The target is a Cro/C1-type helix-turn-helix DNA-binding protein from Paenibacillus. Its site spans helices and adjoining loops, with hydrophobic side chains among charged ones. The binder is a 125-residue nanobody, numbered sequentially rather than by an antibody scheme.

Target sequence: MFVKERSRFGIFIDCHGIKQEKIREISKVSRETISRVCKNRDYMPAGKTMKALVAATRMLTGKQVKSDDFWM

Starting nanobody: DVQLVESGGGLVQPGGSLRLSCAASGFTISTYDTGWFRQAPGKEREFIGAIFPRFDLIYYAISERGRFTISRDNSKNTLYLQMNSLRPEDTAVYYCAAMGPSRGYYIDPKYFDYWGQGTLVTVSS

This is the structural model for those sequences.
């Protein structure tokens, strides 16, 4: 499913100037999944994927993000 | 009652600058997602940028390319839009909007609950 609206996760990493490839390197989540997470606000990744993306984001920003900041 | 009142619009020459203000009442501006939108004649309402209090993030539409700056003054409960290097295509009614308490990073107008009445900015020689 392609983009109707940039996701909350996508907006967050854009605000920090973080490239999707850097998220991929740290999280080990596939490039395709990260692209989908960023481009589709309605897409809910699996809980394991959410945790990996949150952990990568915490490492890269130093901020105490939680999965419900991006997915509710 | 939540209210937002924009001011500062007017006629300005191309290349000029203008600062818009949005006075908020009925809520504390630092606890709501707040932002600026504009609507040119015959166009849909367009996102300019927003402040998200969670982590103090500011997000701008790519089309603005650093000409516009959003800020707030919590002591005055007021949101600002500084517009520089204005062009005729910036002519529009400018709106401030709020959604709260802060719940995320929304930029589509349909998610914003509160809107001002707008202030007209005309960029013309």
């Amino acid at each position: 499913m392609f983009v109707k609206e940039r996701s909350r996760f996508g907006i967050f990493i854009d605000c920090h100037g973080i490239k999707q490839e850097k998220i991929r390197e740290i999280s080990k989540v596939s490039r395709e999944t990260i692209s989908r997470v960023c481009k589709n606000r309605d897409y809910m990744p699996a809980g394991k994927t959410m945790k990996a993306l949150v952990a990568a984001t915490r490492m890269l920003t130093g901020k105490q993000v939680k999965s419900d900041d991006f997915w509710m | 009652d939540v209210q937002l009142v924009e001011s500062g619009g007017g006629l300005v020459q191309p290349g000029g600058s203008l600062r818009l203000s949005c006075a908020a009442s009925g809520f504390t501006i630092s606890t709501y997602d707040t932002g600026w939108f504009r609507q040119a004649p015959g166009k849909e309402r367009e996102f300019i940028g927003a402040i998200f209090p969670r982590f103090d993030l500011i997000y701008y539409a790519i089309s603005e390319r650093g000409r516009f700056t959003i800020s707030r003054d919590n002591s005055k409960n007021t949101l600002y839009l500084q517009m520089n290097s204005l062009r005729p295509e910036d002519t529009a009614v400018y709106y401030c909007a709020a959604m709260g308490p802060s719940r995320g990073y929304y930029i589509d107008p349909k998610y914003f609950d509160y809107w001002g009445q707008g202030t007209l900015v005309t960029v013309s020689s």

At the start, the binder's CDR2 loop lies against target I11, F12, C15 and K63 to V65, while CDR3 meets target R8 and R41. All structures and outcomes here are computed, and none has been measured. Every swap is in the binder, and each mutant is compared with the parent sequence, the best design so far.

## Mutant 1

Any binding benefit from R54->M, G104->D and Y105->L together?

None: they are a large predicted liability. In the parent sequence, R54 forms a salt bridge with target D69, G104 grazes target R8, and Y105 rests against target R8, I11 and F70. Losing the charge pair and the ring may hurt, but the mutant cannot be placed reliably, and no swap can be singled out.

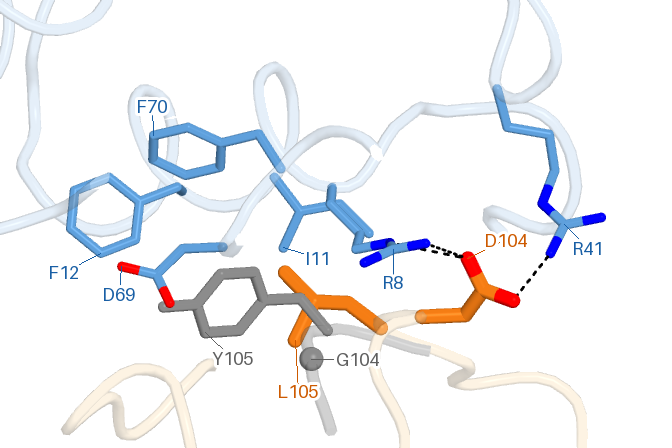
Y105->L and G104->D, with old side chains gray, new ones orange, and target residues including R8, I11 and F70 blue. Here and below, any dashes link polar atoms that lie close in one sampled model; the description keeps to bonds found in a majority of the models.

## Mutant 2

How does I107->L affect affinity for the target?

It has no discernible effect on predicted affinity. In CDR3, isoleucine only brushes target I11, whereas leucine packs against target I11 and E5, with a backbone hydrogen bond to the latter. Binder Y106 gains a hydrogen bond to target R8, but binder Y105 loses target I11, perhaps offsetting the gains. The swap is not kept.

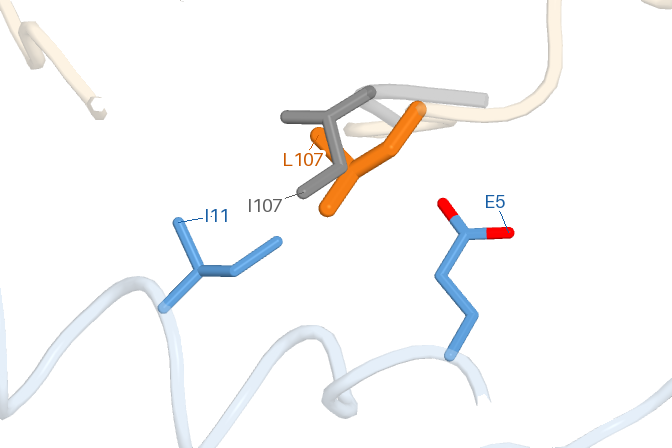
I107->L beside target E5 and I11.

## Mutant 3

Do F55->Y, Y59->P and D108->Y improve binding, or are they a liability?

They are a severe liability in the prediction. F55 originally nestles against target F12, K63, Q64 and V65, Y59 covers target I11 and C15, and D108 sits near the like-charged target E5. No dependable pose emerges, so disrupted CDR2 packing is only a possible cause.

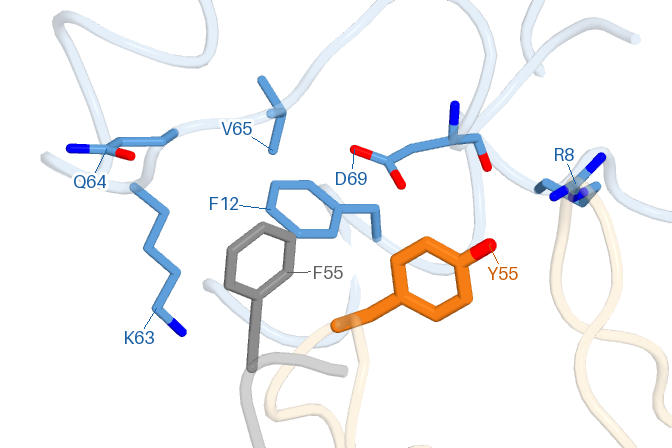
F55->Y overlaid on the parent pose, near target F12, K63, Q64 and V65.

## Mutant 4

Are F55->P, L57->M and G104->P deleterious to binding?

Yes, they are predicted to be. They remove the F55 ring from target F12, alter L57 where it meets target F12 and C15, and replace a flexible glycine near target R8. The prolines may distort their loops, though the new contacts are uncertain.

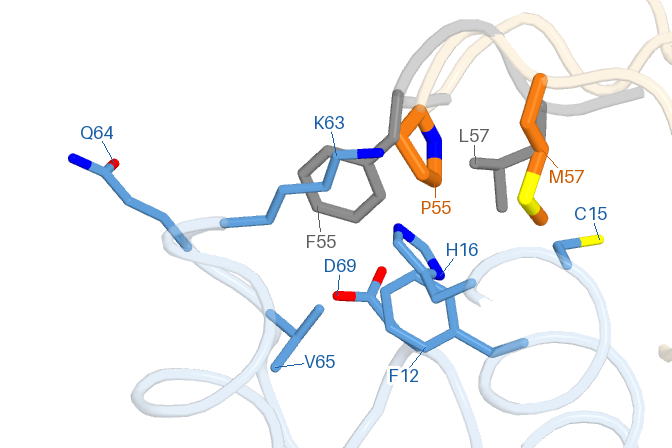
F55->P and L57->M overlaid on the parent pose, near target F12, C15 and V65.

## Mutant 5

Would Y59->R be preferred over the parent sequence?

No, the parent sequence is expected to bind better. Tyrosine lies on target I11 and C15, a nonpolar surface that probably suits a ring better than a charged group. The mutant's position on the target is unresolved.

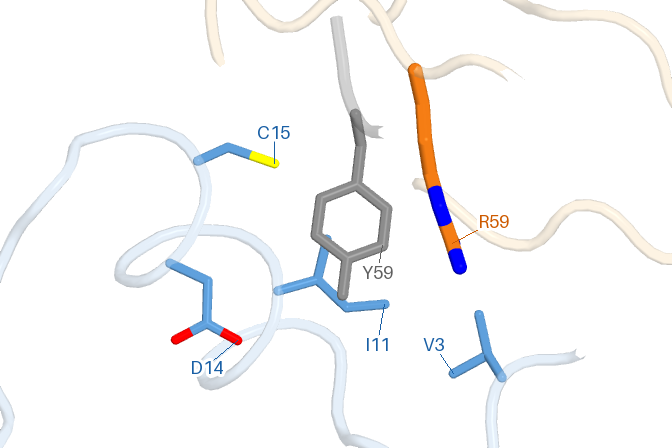
Y59->R with target I11, D14 and C15.

## Mutant 6

Are I29->L, F55->L and I107->L likely to harm binding?

Yes, harm is predicted, and no trustworthy pose results. I29 in CDR1 has no lasting target contact, and I107->L alone is neutral. Suspicion therefore falls on losing the F55 ring against target F12 and V65, although that swap is not isolated.

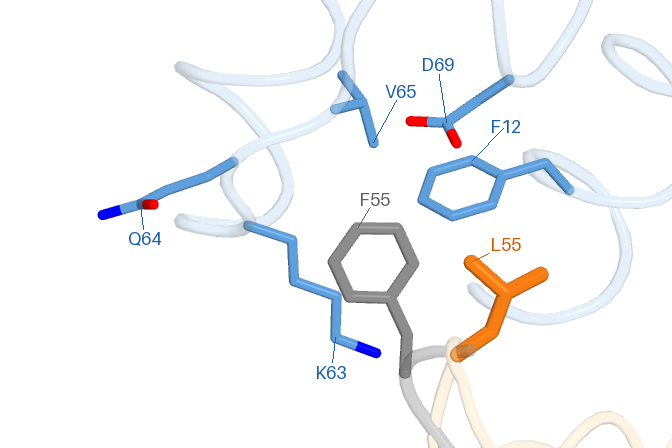
F55->L overlaid on the parent pose, beside target F12, K63 and V65.

## Mutant 7

Any binding benefit from L57->M alone?

Yes, a predicted benefit. Methionine retains leucine's packing against target F12 and C15 and also reaches target H16. Its longer, flexible chain probably follows this helical surface better, an advantage apparently masked by the prolines in mutant 4. M57 joins the parent sequence.

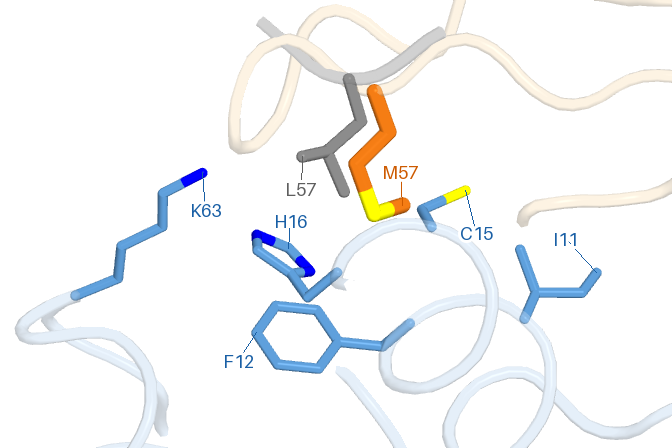
L57->M with target F12, C15 and H16.

## Mutant 8

What do D33->N, I58->T and Y105->P do to affinity?

Predicted affinity decreases. Position 33 still lacks steady contact, and position 58 still skims target C15. Proline keeps tyrosine's packing against target R8 but loses the backbone hydrogen bond to target R41. The pose shifts, and binder F55 parts from target K63. These losses may outweigh new contacts elsewhere.

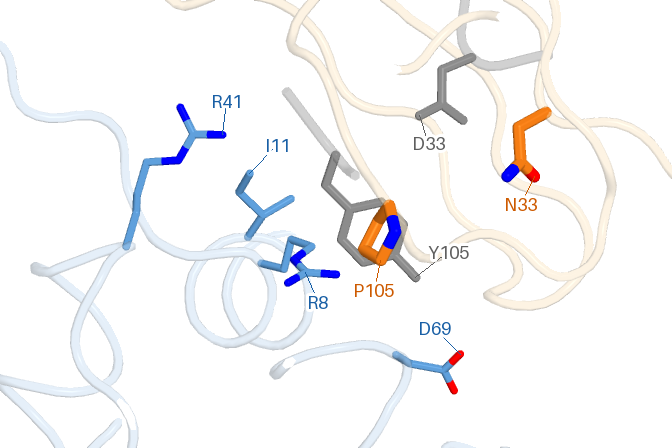
Y105->P and D33->N, with target R8, I11 and R41.

## Mutant 9

Do M57->Y, R103->H and D108->N help binding or hinder it?

They are predicted to hinder it greatly. In the parent sequence, M57 fits against target F12, C15 and H16, and R103 forms salt bridges with target D68 and D69. Added bulk and lost charge pairing may outweigh any relief of repulsion between D108 and target E5, but there is no reliable pose to confirm this.

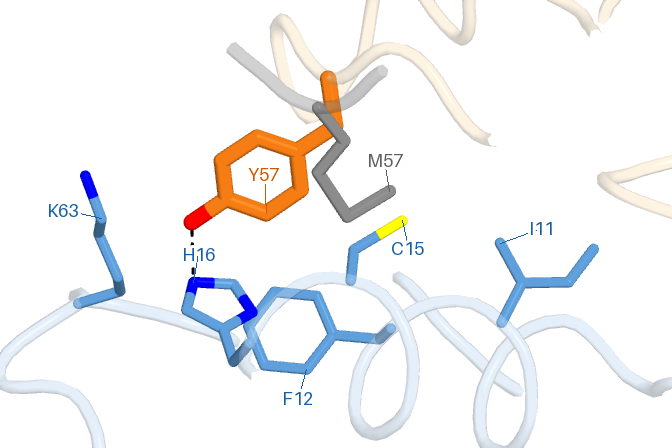
M57->Y near target F12, C15 and H16.

## Mutant 10

Are D33->N, M99->A and D108->E deleterious to binding?

Yes, as modelled. Positions 33 and 99 make no steady target contact before or after. E108 gains a salt bridge to target R41 but remains near target E5. The pose shifts and binder G104 loses backbone hydrogen bonds to target R8 and R41, though the contacts alone do not settle the cause.

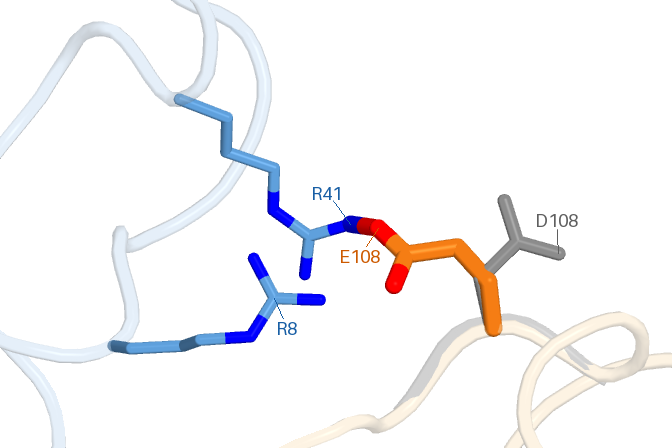
D108->E near target R8 and R41, with the old binder overlaid on the new pose.

## Mutant 11

Would a mutant with M99->A, Y105->P and Y106->E be preferred over the parent sequence?

Yes, it is predicted to bind better. Where Y106 leans on target R41, E106 forms salt bridges with both target R8 and R41. In a shifted pose, P105 packs against target R8, I11 and F12, while position 99 remains without steady contact. Charge pairing is a plausible explanation, since the other swaps also appear in losing mutants, but it is not tested alone. All three carry forward.

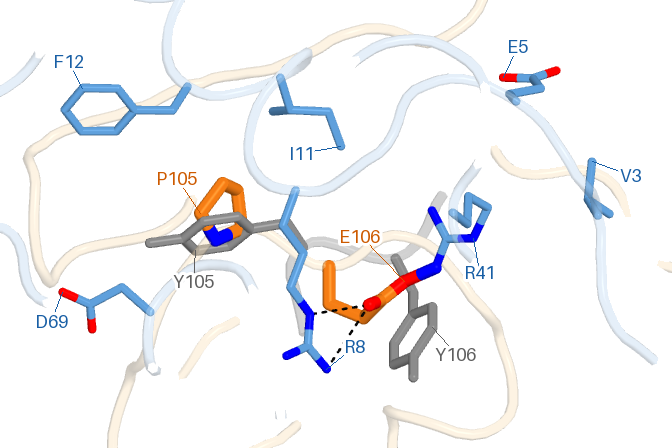
Y105->P and Y106->E with target R8, I11, F12 and R41.

## Mutant 12

Is G104->N likely to be harmful to binding?

Yes, the predicted harm is large. Glycine only grazes target D69; asparagine packs against target R8, but binder P105 loses target F12. The loop may need glycine's small size or backbone freedom to seat its neighbour.

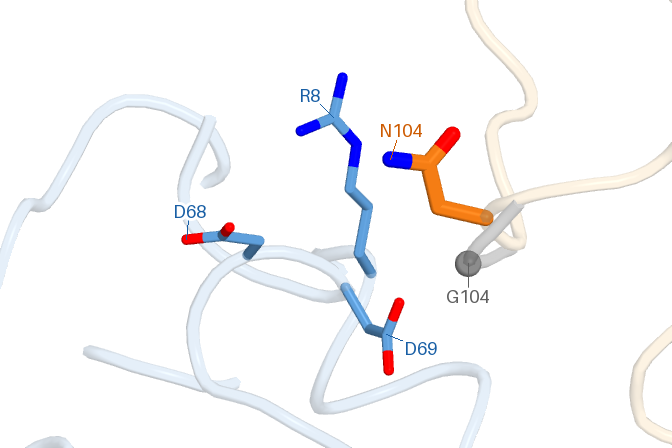
G104->N beside target R8, D68 and D69.

## Mutant 13

Any binding benefit from D33->N by itself?

None: it is a computed liability. Neither residue steadily touches the target, yet binder P105 loses target I11 and F12, and binder F55 loses its backbone hydrogen bond to target K63. The effect is presumably indirect, through loop positioning.

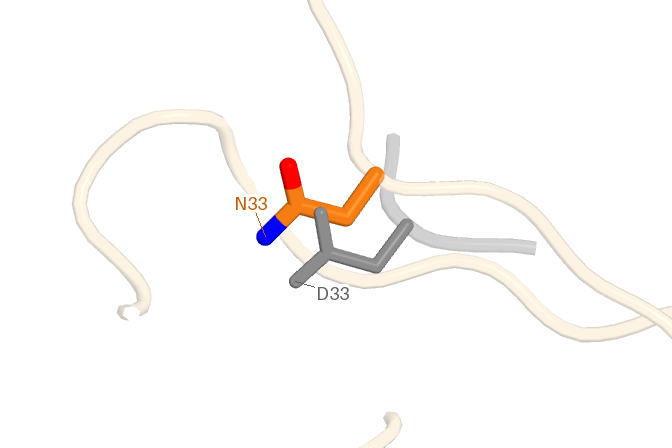
D33->N, with no target residue near enough to draw.

## Mutant 14

How do D33->N, P105->W and D108->E affect affinity?

Predicted affinity increases. Tryptophan keeps proline's contacts with target R8 and F12, trading target I11 for V65, D69 and F70. As the pose shifts, binder M57 picks up target I11. N33 has no steady contact, and E108 lies near the like-charged target E5. The broad indole ring plausibly drives the gain, though no mutant isolates it. All three swaps enter the parent sequence.

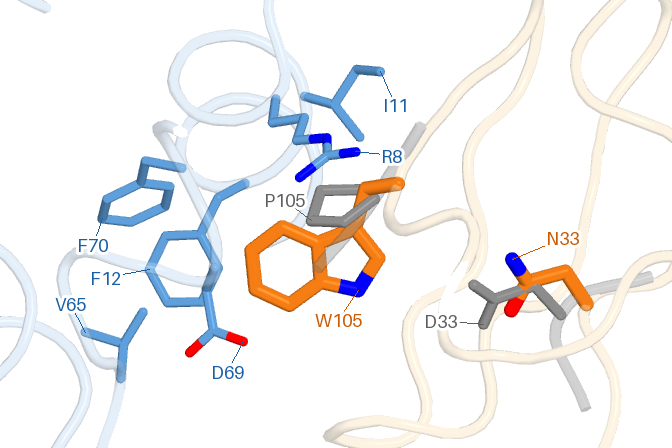
P105->W and D33->N, with target R8, F12, V65, D69 and F70.

## Mutant 15

Do M57->I, W105->E and E106->D improve binding, or are they a liability?

They are a major predicted liability. I57 loses methionine's reach to target I11 and H16. E105 merely skims target R8, I11 and D69, replacing tryptophan's broad packing with an acid near an acid. D106 preserves the salt bridges to target R8 and R41, so lost packing seems the likelier cause.

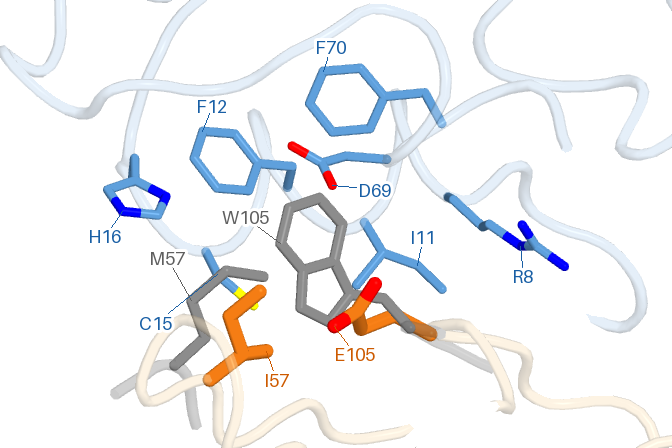
W105->E and M57->I with target R8, F12, C15 and D69.

## Mutant 16

Are I58->K, W105->F and E106->Y deleterious to binding?

Yes, strongly so in the prediction. Position 58 remains at the fringe of target C15. The smaller F105 packs only against target R8 and I11, while Y106 rests on target R41 without glutamate's salt bridges. Reduced coverage and lost charge pairing may both contribute.

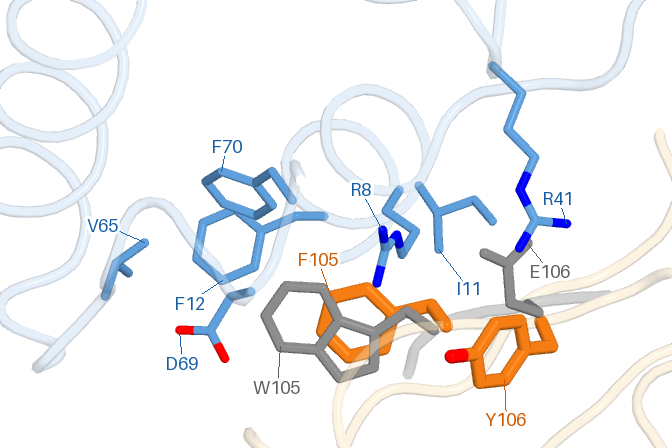
W105->F and E106->Y with target R8, I11, R41 and F70.

## Mutant 17

Would F55->D be preferred over the parent sequence?

No, the parent sequence is expected to bind far better. F55 packs against target F12, K63, Q64 and V65. A short, charged aspartate probably cannot replace that largely nonpolar contact, and the mutant finds no convincing pose.

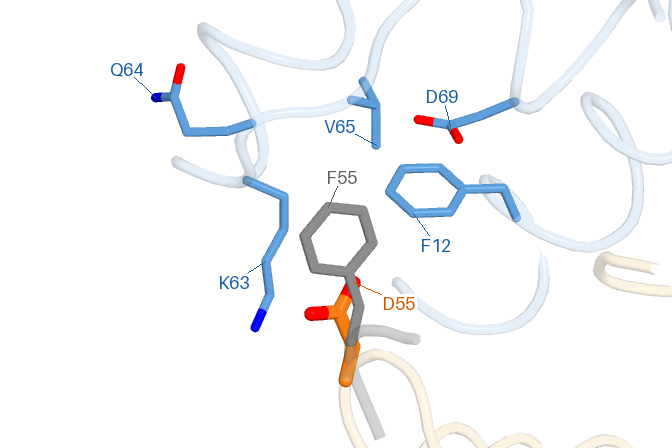
F55->D with target F12, K63, Q64 and V65.

## What the target wants

The best design overall is mutant 14, predicted to bind far better than the start. It carries D33->N, L57->M, M99->A, Y105->W, Y106->E and D108->E.

Final nanobody: DVQLVESGGGLVQPGGSLRLSCAASGFTISTYNTGWFRQAPGKEREFIGAIFPRFDMIYYAISERGRFTISRDNSKNTLYLQMNSLRPEDTAVYYCAAAGPSRGWEIEPKYFDYWGQGTLVTVSS

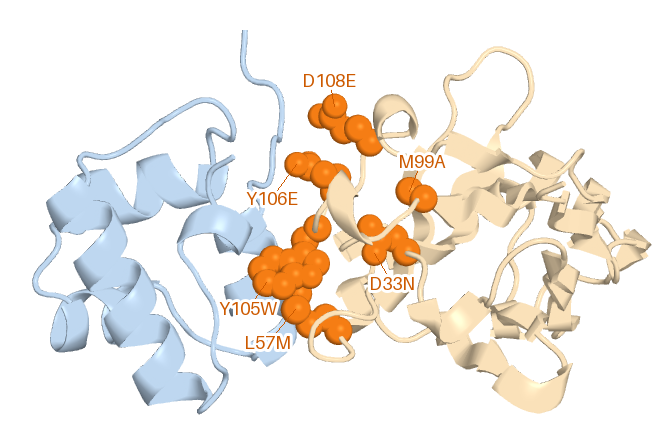
The final complex, with the target pale blue, the binder pale orange and side chains that differ from the start as orange spheres.

The predictions favor hydrophobic packing flanked by complementary charges. In CDR2, that means phenylalanine at 55 against target F12 and V65, flexible methionine at 57 reaching target H16, and tyrosine at 59 covering target I11 and C15 while hydrogen bonding to target D14. Binder R54 pairs with target D69.

In CDR3, they favor glycine at 104, a broad tryptophan at 105, and an acid at 106 bridging target R8 and R41, although support for the last two comes from combined swaps. Binder N33, A99 and E108 come along without demonstrated individual benefit, and D33->N alone is unfavorable.

The predictions argue against charges at binder packing positions 55, 59 and probably 105, and against replacing G104. They also caution against judging a swap by one new contact when its neighbours lose theirs.